# Side-chain swaps in a minibinder against an archaeal aminotransferase domain

The site on this archaeal aminotransferase class I/class II large domain-containing protein posed a mixed chemical problem. Its helices and loops presented nonpolar side chains alongside acidic and basic ones, so a partner had to displace water without stranding charges or backbone polar groups.

Target sequence: MQYAVLEAMEKAPDYPAKMCQEFKARRDLICERLNAMEGVSCHIPTGAFYVFPKVDVPGMNSEEIAMALLEGGVLCSPGSAFGEAGEGHLRFAYTIGREDISRGMDRVEKVLAKLRGQ

Starting minibinder, 92 residues: QDDEDIIFLEGPGDFAGLAFLLRTARRKKRSKKLVIRILKAFAKQNGGEAVKYFKKFIARAKKNGDEELVKIISEEIIKIAFELLKEEEEEQ

Predicted complex (target, then binder):
Amino acid sequence: MQYAVLEAMEKAPDYPAKMCQEFKARRDLICERLNAMEGVSCHIPTGAFYVFPKVDVPGMNSEEIAMALLEGGVLCSPGSAFGEAGEGHLRFAYTIGREDISRGMDRVEKVLAKLRGQ
Amino acid sequence: QDDEDIIFLEGPGDFAGLAFLLRTARRKKRSKKLVIRILKAFAKQNGGEAVKYFKKFIARAKKNGDEELVKIISEEIIKIAFELLKEEEEEQ
Repeated sequence: MQYAVLEAMEKAPDYPAKMCQEFKARRDLICERLNAMEGVSCHIPTGAFYVFPKVDVPGMNSEEIAMALLEGGVLCSPGSAFGEAGEGHLRFAYTIGREDISRGMDRVEKVLAKLRGQ
Repeated sequence: QDDEDIIFLEGPGDFAGLAFLLRTARRKKRSKKLVIRILKAFAKQNGGEAVKYFKKFIARAKKNGDEELVKIISEEIIKIAFELLKEEEEEQ
């Protein structure tokens, strides 16, 4: 993903400034929403287009949390898909529009609250 | 309403996590419906490009001996093709 976007920027150089501003806005939105959730901490991403929040739900690993999110209508990657060091994390891409990011974060919040309080 | 759609927080070029989730969804009791929801959401996000990724999913499913998943993915490719042709007719 990141490399495909970089390749497109090289081939169509009039993209970069507008795209960078939009992706920064999407990043800020998703990070703010995630950091407001109980048991979730999200550092500034090391690469473009992804965040790797630490997500702590007692008794559940990243695969189980990712599956619960999928059943709640959000598709993301469990951190364990990237090796043992990724366990305890999820990966979200912010390559969709801000309205859909907001709707996605509403669903994540609802699912995580249910897992914690029910 | 929104209980059937999936908000796709996975990049179109990032196949590994999606393939993992599809395989895991197949093992759930209601897996056929969930797999179809995933494939539809992926197609909506990626348009016609979804077909090349579905071919990769089919190859992986064949390697794993999952003939039912091969059938499900193949049927979704056919539906996507019909939807694209229908949209072209309506635009005329």

All structures and outcomes here were computed, not measured. Each step modified the template, meaning the best design so far.

## 1. Binder positions 9 and 38

Phenylalanine in place of Leu9, with valine in place of Ile38, had a favorable predicted effect on binding and became the template. In the binder's N-terminal loop, Phe9 kept leucine's backbone hydrogen bonds and its packing against target Val74, Phe92 and Ile96, while also reaching Ile30, Ile101, Gly104 and Met105. Position 38, in helix 2, still touched target Leu70. Better filling of a nonpolar pocket was a plausible cause, but neither swap was tested alone.

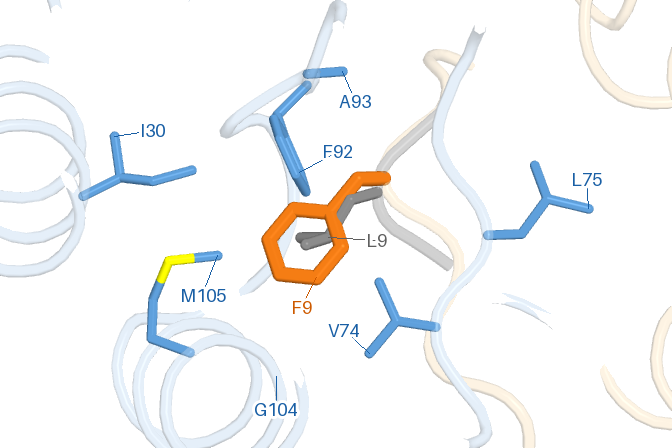
Phenylalanine (orange) in place of binder Leu9 (gray), with target residues including Ile30, Phe92 and Met105 in blue. The close-ups each come from a single predicted structure, whose polar contacts are dashed; a bond that most other predictions lack is treated as absent in the text.

## 2. Binder position 21

For the variant with methionine in place of Leu21, predicted binding strength grew, and the swap was kept. From helix 1, leucine had contacted target Met67, Leu70 and Leu75; methionine met Ala66, Met67, Leu70 and Pro78. Its longer, flexible chain probably fitted this nonpolar patch better.

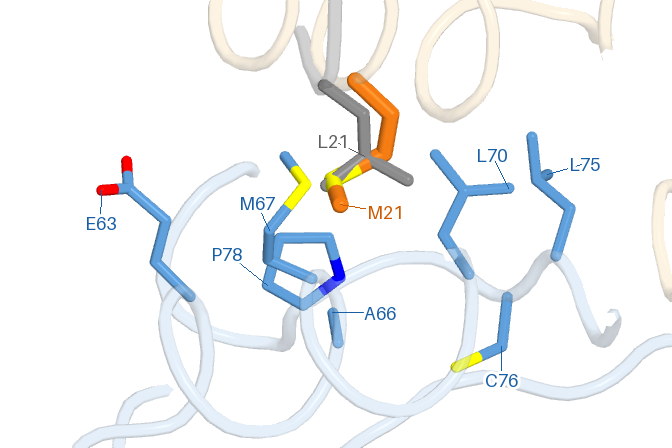
Methionine in place of binder Leu21, with target Ala66, Met67, Leu70 and Pro78.

## 3. Binder position 20

With tyrosine in place of Phe20, the modelled complex was more stable, and this design became the template. The helix 1 ring stayed against target Pro78, added Ala81, and hydrogen-bonded to Glu63, which it had previously only touched. The hydroxyl apparently suited that carboxylate, although binder Asp14 lost its salt bridge to target Arg91.

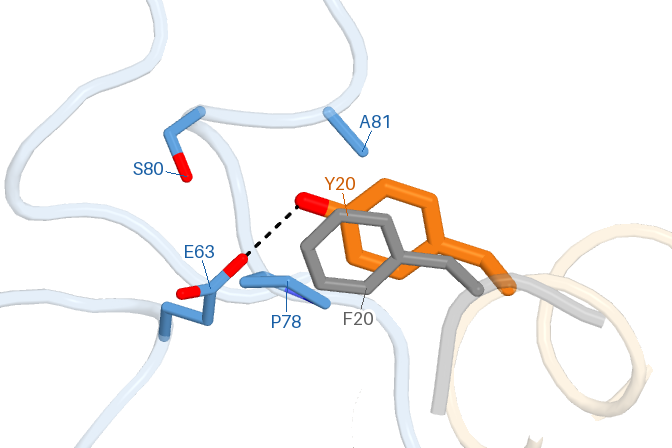
Tyrosine in place of binder Phe20, with target Glu63, Pro78 and Ala81.

## 4. Binder position 7

Against the template, valine in place of Ile7 gave roughly equivalent predicted binding and was not kept. This loop residue retained its backbone hydrogen bonds to target Gly73 and Leu75 and its packing against Arg103 and Gly104. The lost contact with target Arg107 appeared dispensable.

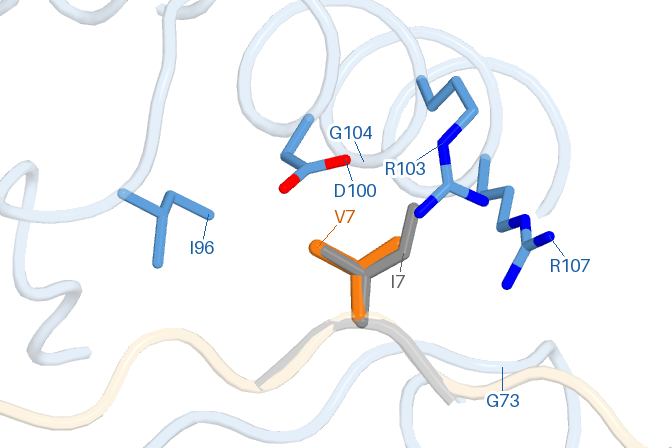
Valine in place of binder Ile7, with target Arg103, Gly104 and Arg107.

## 5. Binder position 10

As far as predicted binding went, serine in place of Glu10 was detrimental. The loop glutamate had lain against target Leu75, paired with Arg91 and made a backbone hydrogen bond to Thr95. Serine only grazed the surface, probably too short to substitute, and the return of binder Asp14's bridge to target Arg91 did not compensate.

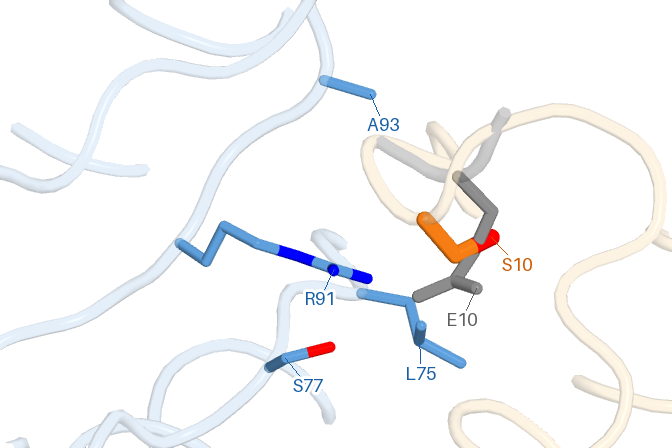
Serine in place of binder Glu10, with target Leu75 and Arg91.

## 6. Binder position 34

Lysine in place of Leu34 seemed to hurt predicted binding greatly. Leucine, in helix 2, had rested against target Leu70 and Glu71. Lysine formed a salt bridge with Glu71 but left Leu70, suggesting that an ion pair was a poor exchange for nonpolar packing here.

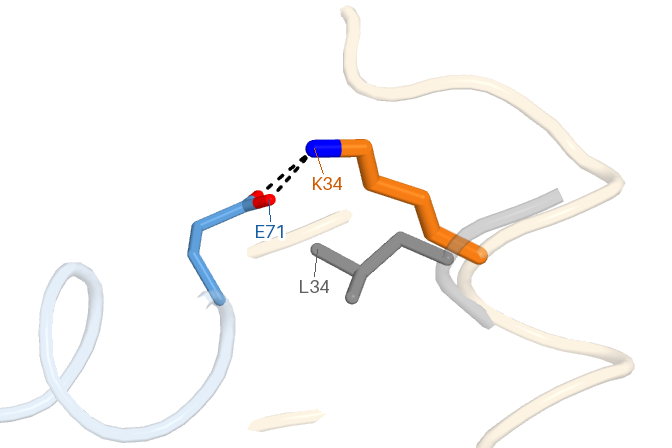
Lysine in place of binder Leu34, with target Glu71 and the old binder overlaid on the new pose.

## 7. Binder position 18

Glutamine in place of Leu18 had a strongly unfavorable computed effect on binding. The helix 1 leucine had covered target Leu75, which glutamine scarcely reached. A polar amide was presumably a poor neighbor for that hydrocarbon side chain.

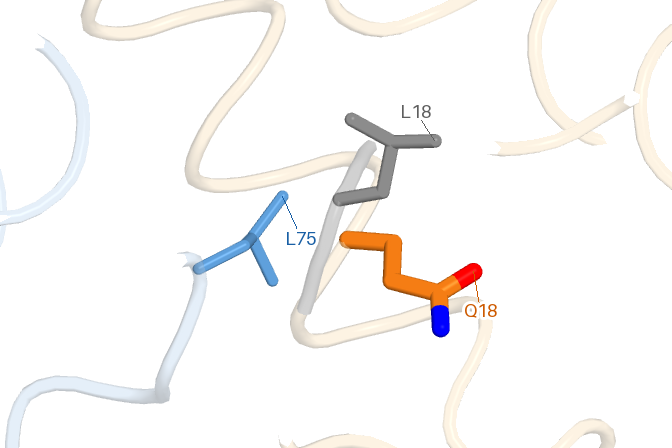
Glutamine in place of binder Leu18, with target Leu75.

## 8. Binder positions 10 and 27

For the variant with tyrosine in place of Glu10 and histidine in place of Arg27, predicted binding strength shrank sharply. Tyrosine lay along target Leu75, Cys76 and Ser77 but could not replace the salt bridge to Arg91. In helix 1, histidine gave up arginine's bridge to target Glu63 and found no lasting contact. Either loss could have contributed.

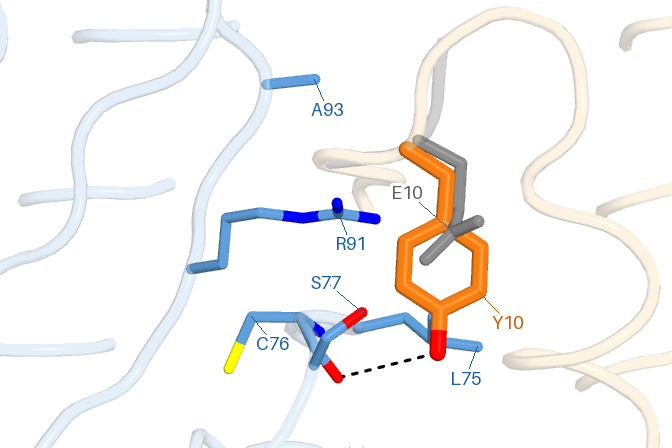
Tyrosine in place of binder Glu10, with target Leu75, Cys76, Ser77 and Arg91.

## 9. Binder position 8

With arginine in place of Phe8, the modelled complex was far less stable. Both loop residues touched target Leu75, so direct contacts explained little. Binder Leu18 did lose its hold on Leu75, hinting that the aromatic ring had helped organize this nonpolar cluster.

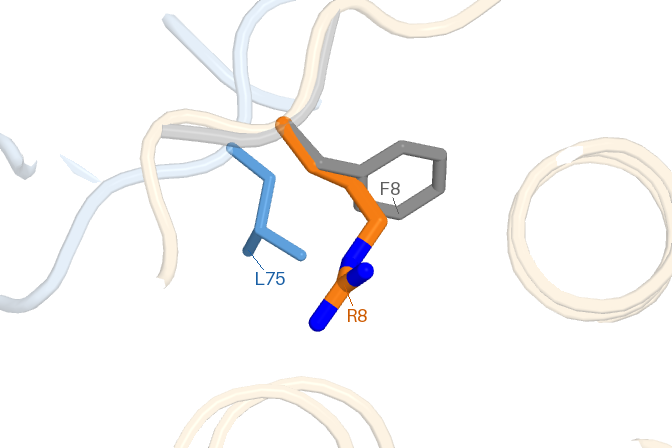
Arginine in place of binder Phe8, with target Leu75.

## 10. Binder position 21

Against the template, valine in place of Met21 gave much weaker predicted binding. In the template, methionine spanned target Ala66, Met67, Leu70, Leu75 and Pro78, whereas valine reached only Leu70. The order of methionine, then leucine, then valine suggested that reach mattered here.

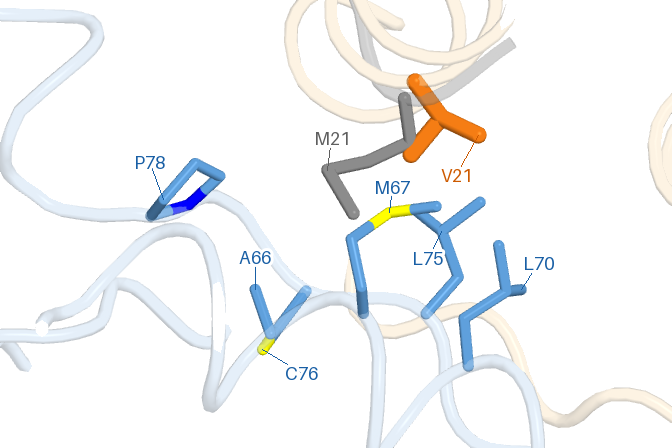
Valine in place of binder Met21, with target Ala66, Met67, Leu70 and Pro78.

## 11. Binder position 27

For predicted binding, tryptophan in place of Arg27 was highly detrimental. The ring traded the salt bridge with target Glu63 for packing against Met67 and Leu70, while binder Thr24 and Ala25 lost contact with Met67. Its bulk may have disturbed the seating of helix 1, even though binder Arg26 took over the bridge.

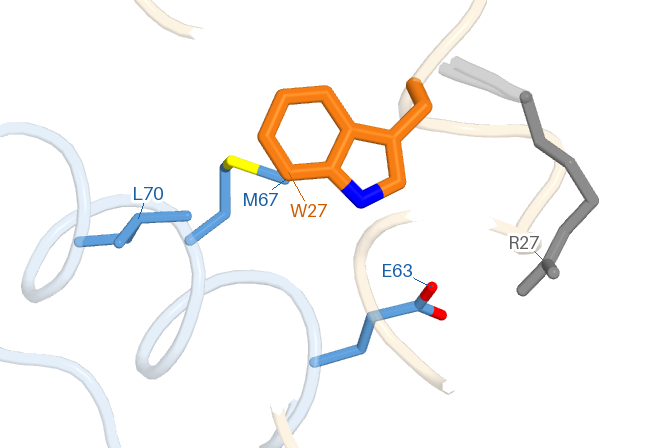
Tryptophan in place of binder Arg27, with target Glu63, Met67 and Leu70.

## 12. Binder position 9

Glycine in place of Phe9 appeared to hurt modelled binding severely. Backbone hydrogen bonds to target Leu75 and Ala93 survived, but all of the ring's packing vanished. An emptied pocket, perhaps with a more flexible loop, was the likely cost.

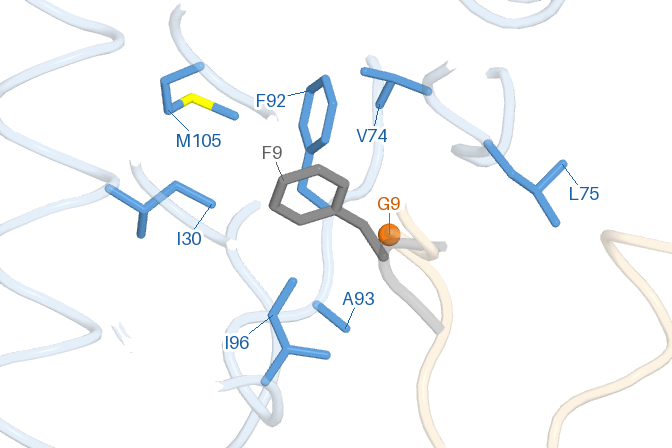
Glycine in place of binder Phe9, with target Ile30, Val74, Phe92 and Ile96.

## 13. Binder position 37

Proline in place of Arg37 had a very unfavorable predicted effect on binding. Arginine had hydrogen-bonded to the backbone of target Glu71, whereas proline made no persistent contact. Lacking an amide hydrogen, proline may also have distorted helix 2.

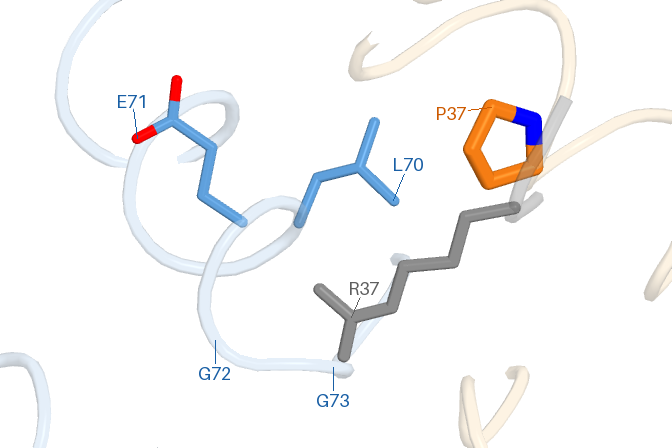
Proline in place of binder Arg37, with target Leu70, Glu71 and Gly72.

## 14. Binder positions 8 and 11

For the variant with valine in place of Phe8 and glutamate in place of Gly11, computed binding strength fell steeply. Valine still touched target Leu75, and glutamate packed against and hydrogen-bonded to target Tyr50, which glycine had only brushed. Binder Glu10 lost its backbone bond to target Thr95, but the contacts did not clearly explain the decline or single out either loop swap.

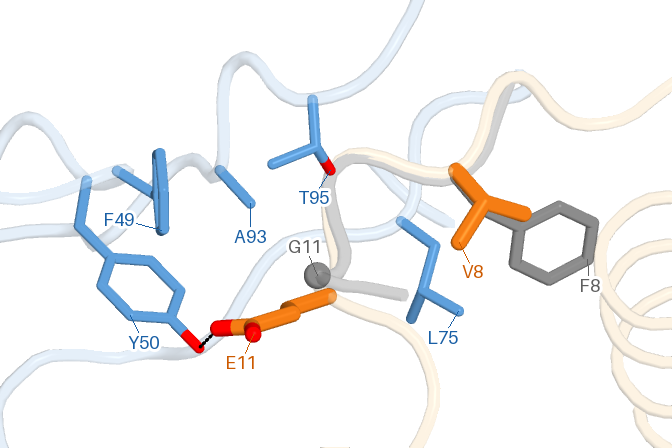
Valine and glutamate in place of binder Phe8 and Gly11, with target Tyr50, Leu75 and Thr95.

## 15. Binder position 34

With methionine in place of Leu34, the complex was predicted to be much less stable. Both residues contacted target Leu70 and Glu71, leaving the result unexplained. Taken with the lysine swap, it suggested a preference for leucine's branched shape.

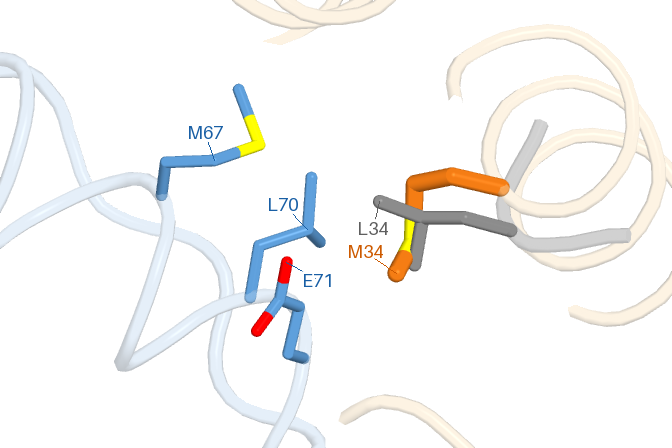
Methionine in place of binder Leu34, with target Met67, Leu70 and Glu71.

## 16. Binder positions 5 and 10

Against the template, arginine in place of Asp5 with leucine in place of Glu10 gave far weaker predicted binding. The loop aspartate had paired with target Arg103 and Arg107; arginine paired with Asp100 but brought like charge near Arg103. Leucine touched target Leu75 and Cys76 without bridging to Arg91. Poorer charge matching was a likely cause, though the two swaps were not separated.

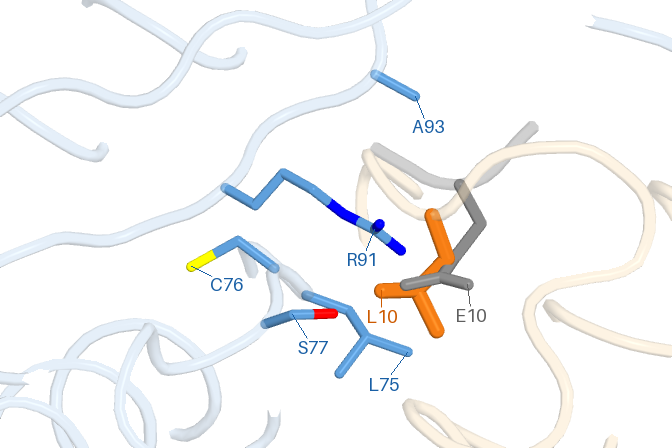
Leucine in place of binder Glu10, with target Leu75, Cys76 and Arg91.

## Resulting design

The best design came from step 3 and was predicted to bind far better than the start, with a confidently modelled interface. It carried forward Phe9, Tyr20, Met21 and Val38.

Final sequence: QDDEDIIFFEGPGDFAGLAYMLRTARRKKRSKKLVIRVLKAFAKQNGGEAVKYFKKFIARAKKNGDEELVKIISEEIIKIAFELLKEEEEEQ

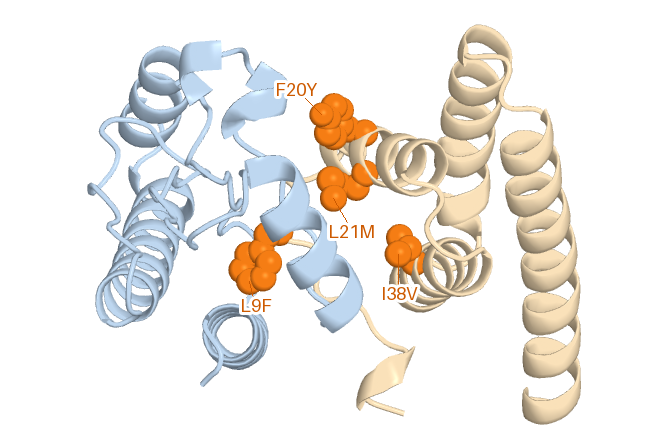
The final complex, with the target pale blue, the binder pale orange and side chains differing from the start as orange spheres.

## What the target wanted

The predictions favored a binder loop whose backbone hydrogen-bonded to target Gly73, Leu75 and Ala93, with a large nonpolar residue such as phenylalanine at position 9. Position 7 accepted isoleucine or valine. Binder Phe8 and Leu18 covered target Leu75, the long Met21 spanned the neighboring patch, and the branched Leu34 rested on target Leu70.

Around this core, the predictions favored matched polar groups: acidic binder residues at 5 and 10 facing target arginines, and binder Tyr20 and Arg27 facing target Glu63. They disfavored shrinking the anchors at 9 and 21, placing polar side chains at 8, 18 or 34, giving up the template's charge pairs, and putting proline at 37. Added contacts alone did not guarantee better predicted binding.